The target is a bacterial DUF4062 domain-containing protein.

Target sequence: MPNEKLKIMVASTVYGFQDQIEQICGTLTGYGYEVWNSHIRTIPLNPGMSNPQNCLEAVRNCDVFFGIIRSRYGAVIEGDISITHQEIRSSIELRKPRWFIAHRDITVARQLLKQYMFDSNGNINSSFNYRSTNILDDIRVINLYNEAIMNNLPLADRVGHWVDEFYRIGDILRCLETQFSNVDRIQGIVNQMNQGYE

Starting minibinder sequence: MNFEKEAEEIFESGENVVEKLFDLFSKLFVYYALYSKNKANSKRFLKDLKEVVLAQMKHGFSVEEVFELMHRAGFPPREDTKELLEIILQ

Here is the predicted structure of the unmutated complex.
Amino acid sequence: MPNEKLKIMVASTVYGFQDQIEQICGTLTGYGYEVWNSHIRTIPLNPGMSNPQNCLEAVRNCDVFFGIIRSRYGAVIEGDISITHQEIRSSIELRKPRWFIAHRDITVARQLLKQYMFDSNGNINSSFNYRSTNILDDIRVINLYNEAIMNNLPLADRVGHWVDEFYRIGDILRCLETQFSNVDRIQGIVNQMNQGYE
Amino acid sequence: MNFEKEAEEIFESGENVVEKLFDLFSKLFVYYALYSKNKANSKRFLKDLKEVVLAQMKHGFSVEEVFELMHRAGFPPREDTKELLEIILQ
């Protein structure tokens, strides 16, 4: 009988959020998960891989992915998108059992800015120019959020995703209790989703 | 899967109704995540969702209570949850 803990990958940009990440990871550890996170240095490491490669391998190997989308987009080290964006996109592409939570500034900014970013047909408005602000440092956070909510699919086809909203750490902790405090419930979801991908 | 029958069994049992309905919504959304590759399943998804929602309303749940439970249990953002309920209850 397997007695391994479920492996949950917690992905977030870190700047200005270090204590909250530690609290989130501690809460999940207290529920009984094996928590993988780069900030608390619990990602399994292969010495033959770079740090970004180890993070993406962790996404591949985790049982559950929990992505925190903050108004800090994060560093672009390889390719065209940040490491956090790559991790979240990978979780979607691999069809991992996945939960996301996004800061309210992002959802508010998205609602405000979408009429300027996109035309009435949904095409990118090439004349739109965004300047970094303290609220939202890179407009690509909105693109990341749109990927997370499966914005490009018809409503009835948007399944297998969960995207909640937070303003303060307490909102995230309530989400964790609702979704993850019953480990057997999560184990059941993981088993069903893994069996269904063929 | 007969989600309507499962909903009625929850109400018939009378134990931990809200917790069991949370699990039923979660099960429904997981089931259709397995089916998400086939567009024909969109209509089945909406039909099954409507049946679970209507069973709850028949037993006295308000639209607001269904909305919160569906959002908490499920996968849809609040915006999508609202739109789904509008579609099935029109």

All structures here are computer models, and each effect on binding is predicted from them rather than measured.

## Step 1: Tyr32 to Thr

Changing the binder's Tyr32 to Thr is predicted to weaken binding. The tyrosine, in helix 2, only grazes target Val159, and the threonine variant cannot be placed on the target with confidence. So slight a contact does not explain the loss, though the ring may help support the binder's own fold. The starting design remains the parent sequence, on which the next change is made.

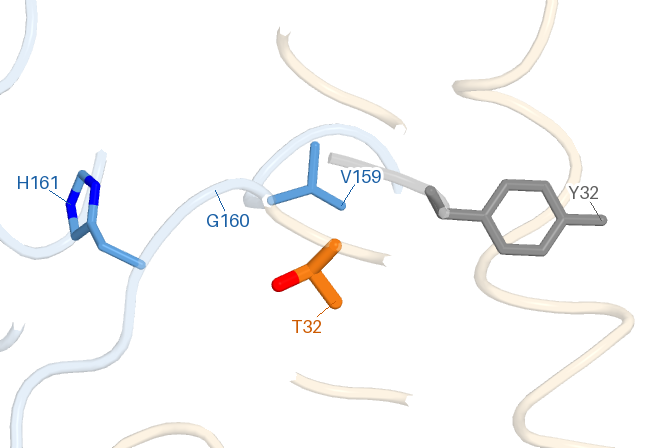
Tyr32 to Thr, with the old side chain in gray, the new one in orange, and target Val159, Gly160 and His161 in blue. Dashes in these pictures mark polar contacts in a single prediction; the text goes by what most predictions agree on, which may be fewer bonds.

## Step 2: Lys37 to Gln

With Lys37 changed to Gln, computed binding goes down sharply. This binder loop residue rests against target Arg95, so removing its positive charge might seem a way to relieve repulsion. Yet the glutamine variant has no reliable binding arrangement, and the contacts leave the reason unclear. Lys37 stays.

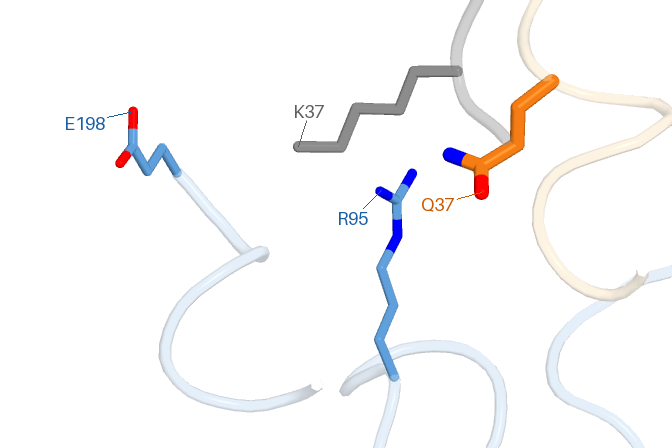
Lys37 to Gln near target Arg95 and Glu198, with the variant overlaid on the parent's pose.

## Step 3: Phe22 to Gln

Changing Phe22 to Gln is expected to give a much weaker binder. From helix 2, the phenylalanine lies against Thr178 and Arg185 in a helical part of the target, whereas glutamine yields no dependable model of the complex. A flat ring can cover a threonine methyl group and the hydrocarbon stem of an arginine, a job that a polar amide probably does poorly. The change is dropped.

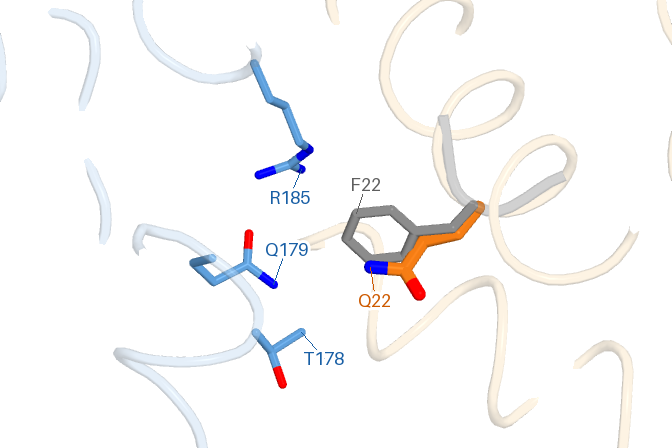
Phe22 to Gln beside target Thr178, Gln179 and Arg185, with the variant overlaid on the parent's pose.

## Step 4: Asp80 to Ile

Asp80 to Ile, in binder helix 5, is predicted to be damaging. The aspartate sits against Leu155 and forms a salt bridge with Arg158, both in a target loop. Isoleucine could in principle suit the leucine, but it cannot pair with the arginine's charge. That may be the cost, although the variant's placement is too uncertain to show its contacts. The parent sequence is unchanged.

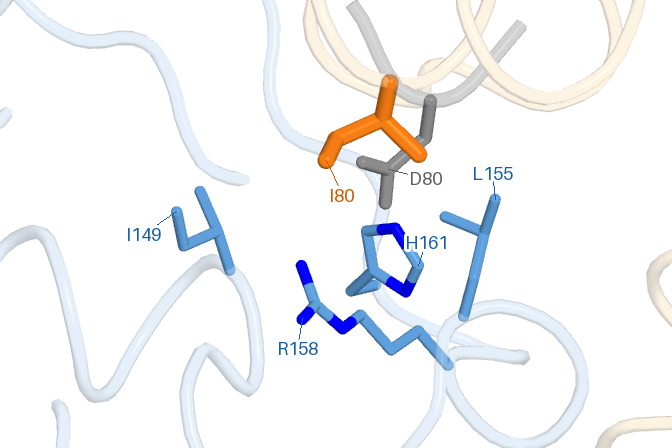
Asp80 to Ile among target Ile149, Leu155, Arg158 and His161.

## Step 5: Phe75 to Gly

Changing Phe75 to Gly is predicted to strengthen binding greatly. The phenylalanine, in the binder loop between helices 4 and 5, presses against target Trp99, His161 and Trp162. Glycine gives up that packing and instead forms a backbone-to-backbone hydrogen bond with Val163 in a target strand. The backbone of binder Ala73 also gains a hydrogen bond to Trp162, while binder His71 loses its bond to target Asp164.

The ring was probably holding the loop away from the strand. Glycine has no side chain and can adopt unusual backbone angles, either of which could let the main chains meet. The Gly75 variant becomes the parent sequence.

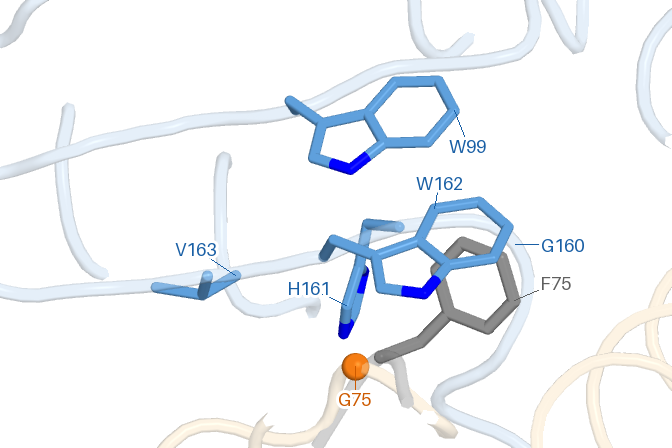
Phe75 to Gly, shown with target Trp99, Gly160, His161, Trp162 and Val163.

## Step 6: Arg72 to Ala

Arg72 to Ala is predicted to be tolerated, leaving binding about the same. This helix 4 residue hydrogen bonds to target Gln179 through its backbone, and alanine keeps the bond. A main-chain contact can survive the removal of most of a side chain, which likely explains the tolerance. With no clear gain, the parent sequence keeps Arg72.

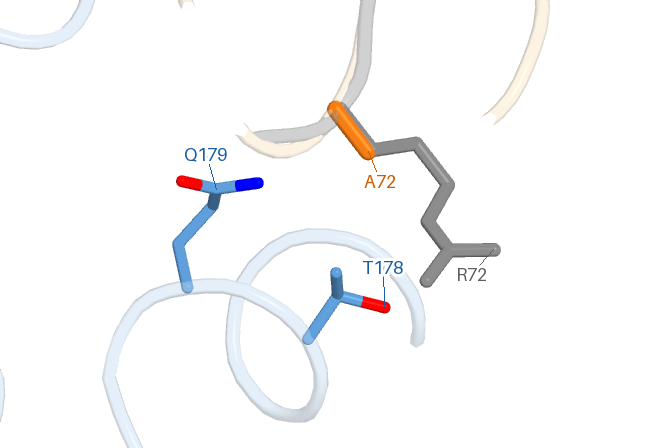
Arg72 to Ala next to target Thr178 and Gln179.

## Step 7: Phe22 to Ser

Computed binding falls steeply when Phe22 is changed to Ser. The ring's packing against target Thr178 and Arg185 disappears, and serine makes no lasting contact in its place. Binder Asp23 gains a salt bridge with Arg185 and binder His71 regains its bond to target Asp164, but these do not compensate. Together with step 3, this suggests that the site needs a large nonpolar surface. Phe22 stays.

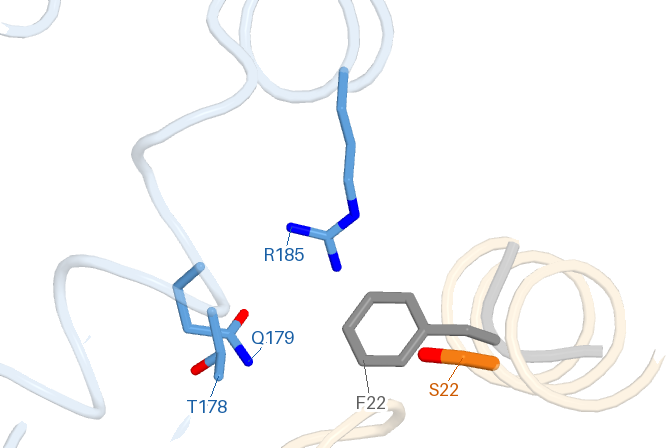
Phe22 to Ser facing target Thr178, Gln179 and Arg185.

## Step 8: Gly75 to Leu

Changing Gly75 to Leu is predicted to be very damaging. Leucine merely brushes target Trp162 and Val163, and the backbone hydrogen bond to Val163 is gone. The disturbance spreads along the binder: Pro77 leaves Val163, and Glu79 loses its salt bridges with target Arg110 and Lys114. Both leucine and phenylalanine fare far worse than glycine, supporting the idea that bulk here keeps the loop off the strand. Gly75 is retained.

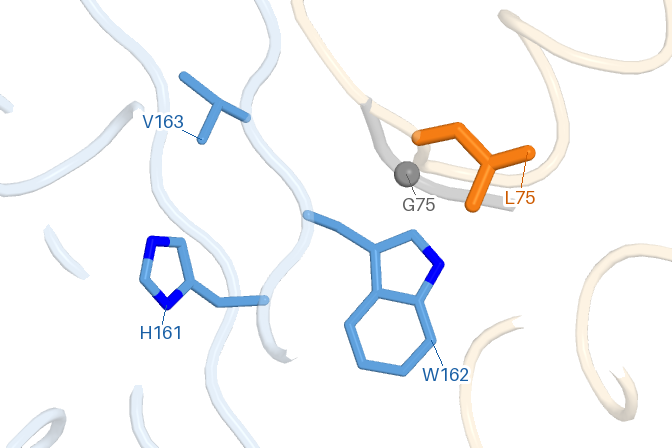
Gly75 to Leu alongside target His161, Trp162 and Val163.

## Step 9: Asp80 to Ile with Gly75 present

Asp80 to Ile, now made in the parent sequence that carries Gly75, is expected to give a far weaker binder. As in step 4, the aspartate touches target Leu155 and pairs with Arg158, while the isoleucine variant cannot be positioned reliably. The improved loop nearby does not appear to make the aspartate dispensable, and the change is again set aside.

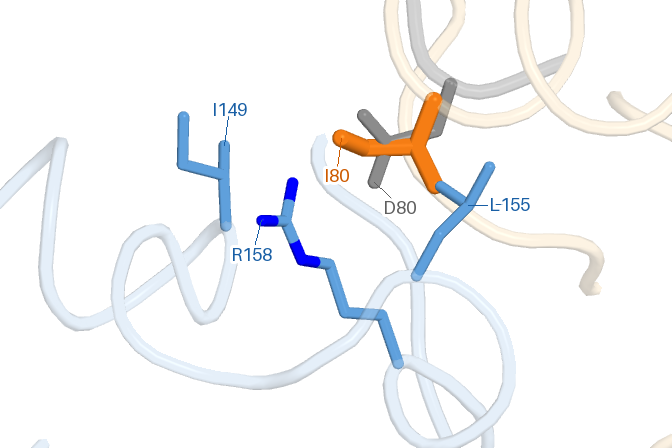
Asp80 to Ile near target Ile149, Leu155 and Arg158.

## Step 10: Asp80 to Gln

Changing Asp80 to Gln is predicted to weaken binding greatly. Glutamine still lies against target Leu155 and adds a hydrogen bond to the backbone of target Ile149, but the salt bridge with Arg158 is lost. Elsewhere in the binder, Glu83 comes away from Leu155 and His71 bonds to target Asp164. Since neither a hydrophobic nor a neutral polar replacement serves, the negative charge is probably what matters. Asp80 remains.

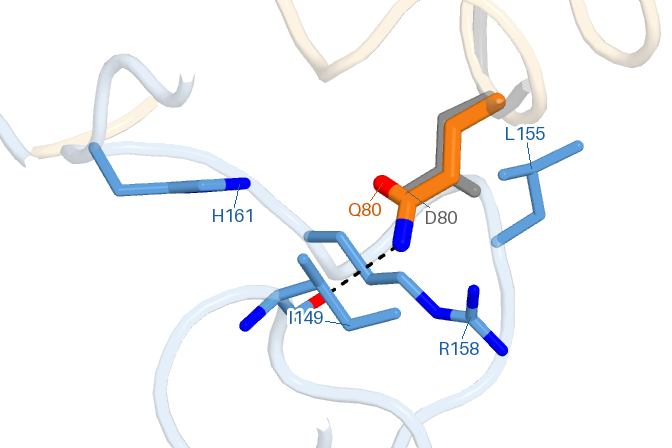
Asp80 to Gln, shown with target Ile149, Leu155, Arg158 and His161.

## Step 11: Phe45 to Ile

When Phe45 in helix 3 is changed to Ile, computed binding goes down by a wide margin. Phenylalanine reaches Ala156 in the target loop, but isoleucine holds no consistent contact. The hydrogen bonds from binder Ser42 to target Asp157 and from binder Ala73 to target Trp162 also vanish, although binder Pro77 gains contact with target His161. Being hydrophobic is apparently not enough, perhaps because the shorter, branched side chain lacks the ring's reach. Phe45 is kept.

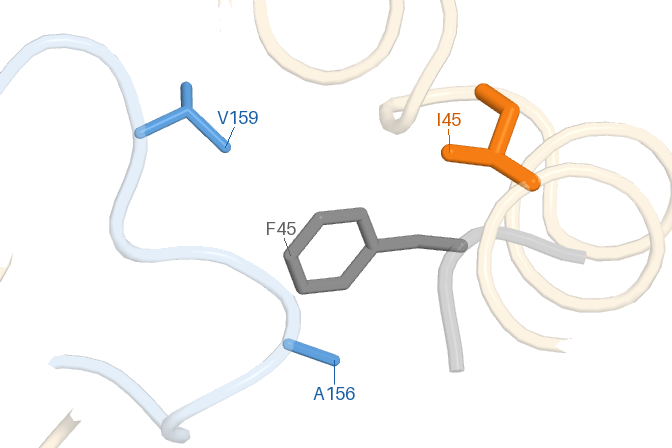
Phe45 to Ile opposite target Ala156 and Val159.

## Step 12: Ser36 to Pro

Ser36 to Pro is predicted to be advantageous. The serine, in the loop after helix 2, only skims target Asp157 and Val159, and proline has no persistent target contact at all. The gains lie elsewhere in the binder: Phe29 settles against Val159, Lys37 meets Asp157, and Asp23 forms a salt bridge with target Arg185 as Ser26 loses its hydrogen bond to that arginine.

Proline restricts the backbone, so it may shape the loop in a way that presents other residues better. Which new contact matters most cannot be separated out. The parent sequence now carries both Pro36 and Gly75.

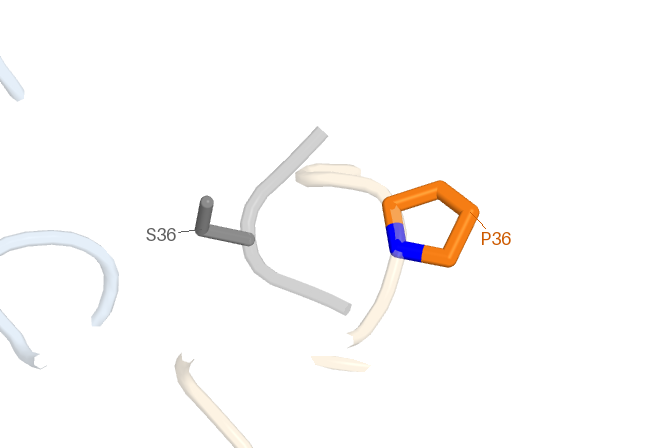
Ser36 to Pro, with the earlier binder overlaid on the new pose and no target residue near enough to draw.

## Step 13: Phe29 to Ile

The variant with Phe29 changed to Ile is expected to be a weaker binder. Both side chains extend from helix 2 to target Val159, so the contacts alone do not account for the difference. The ring may cover the valine more fully, or isoleucine's branching near the backbone may fit this helix less well. The change is not carried forward.

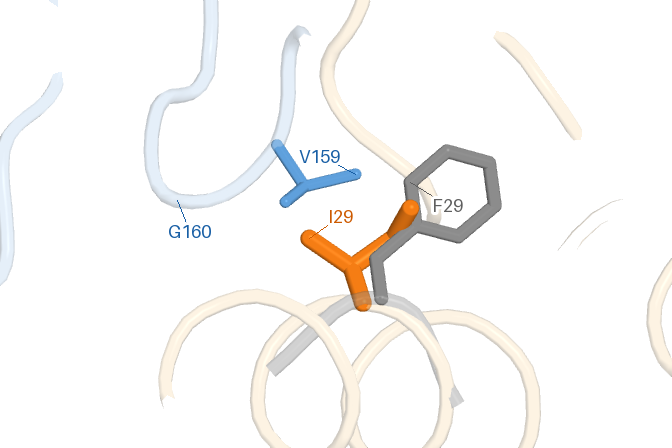
Phe29 to Ile beside target Val159 and Gly160.

## Step 14: Ala33 to Ile

Ala33 to Ile, also in helix 2, is predicted to weaken binding severely. Alanine tucks against target Val159, whereas isoleucine reaches Gly160, Trp162 and Met193. Binder Pro36 gains contact with target Tyr197, and binder Ser26 and His71 hydrogen bond to target Arg185 and Asp164, respectively. However, Gly75 loses its backbone bond with target Val163. The larger side chain may act as a wedge, adding local contacts at the expense of a more valuable pairing. Ala33 stays.

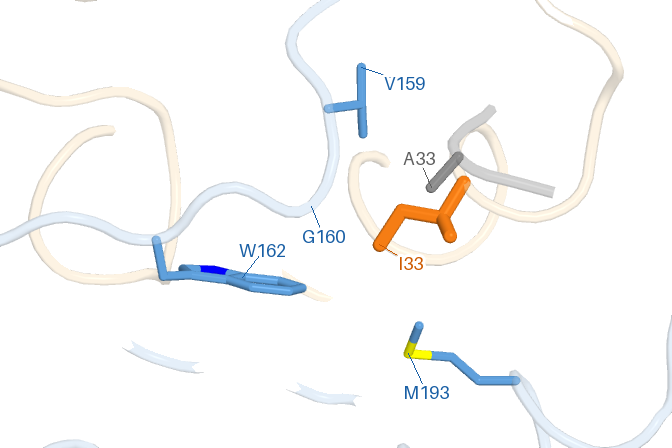
Ala33 to Ile among target Val159, Gly160, Trp162 and Met193.

## Step 15: His71 to Tyr

Computed binding drops sharply on changing His71 to Tyr. The histidine, in helix 4, has only glancing contact with target Val163 and Asp164. Tyrosine rests against Asp164 and hydrogen bonds to it and to the backbone of target Glu165, while binder Ser26 regains its bond to target Arg185. These added contacts do not explain the decline, though accommodating a larger ring beside the strand may carry a cost. The parent sequence keeps His71.

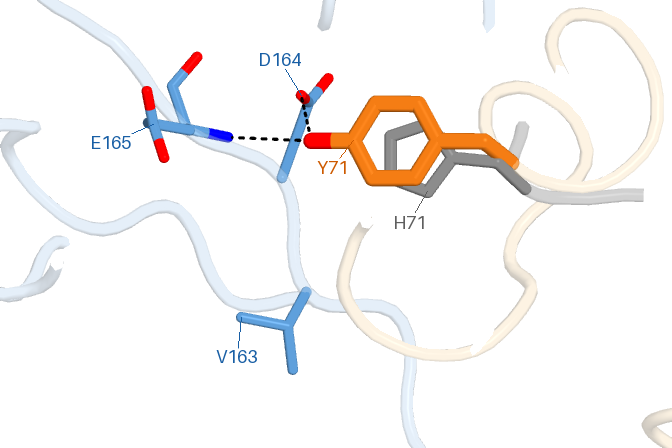
His71 to Tyr next to target Val163, Asp164 and Glu165.

## Step 16: Glu79 to Gln

Changing Glu79 to Gln leaves predicted binding essentially unchanged. From helix 5, the glutamate forms salt bridges with target Arg110 and Lys114 and a hydrogen bond to Gln111, and glutamine maintains none of them. Charged groups must give up contact with water to pair, so these interactions may bring little net benefit. The change is not adopted.

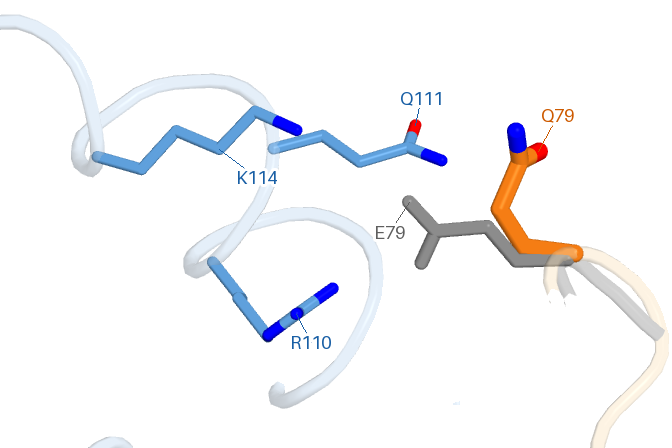
Glu79 to Gln facing target Arg110, Gln111 and Lys114.

## The resulting design

The best design combines Phe75 to Gly with Ser36 to Pro. It is expected to be a much stronger binder than the starting sequence, and its interface is modelled with confidence.

Final sequence: MNFEKEAEEIFESGENVVEKLFDLFSKLFVYYALYPKNKANSKRFLKDLKEVVLAQMKHGFSVEEVFELMHRAGGPPREDTKELLEIILQ

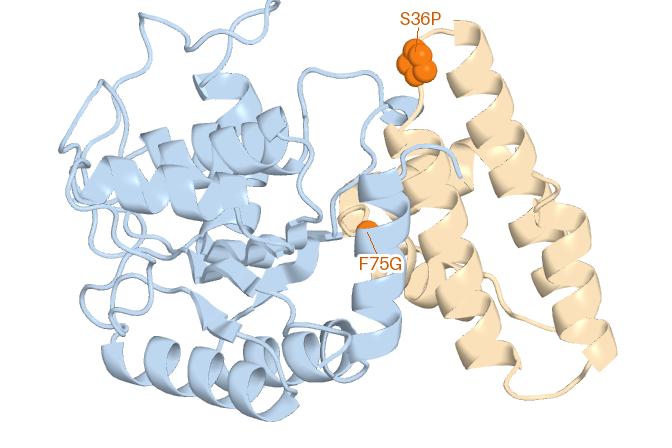
The whole final complex, with the target in pale blue, the binder in pale orange and the changed residues, Pro36 and Gly75, as orange spheres.

## What this target wants from a binder

The predictions favor a close backbone approach to the target strand at Trp162 and Val163, made by binder Ala73 and Gly75. Glycine suits position 75 far better than either bulky residue tried. Proline is favored over serine at binder position 36, where it seems to help indirectly.

Along the target loop from Leu155 to Val159, the predictions prefer aromatic rings at binder positions 29 and 45, a small alanine at 33, and a negative charge at 80 to meet target Arg158. They also favor a large nonpolar ring at binder position 22, against target Thr178 and Arg185. The binder's Tyr32 and Lys37 are worth keeping, for less clear reasons, while Arg72 tolerates alanine and Glu79 tolerates glutamine.

The changes to avoid are trading those rings for smaller or polar side chains, neutralizing Asp80, and adding bulk at binder positions 33, 71 or 75, where larger residues are predicted to weaken binding even when they touch more of the target.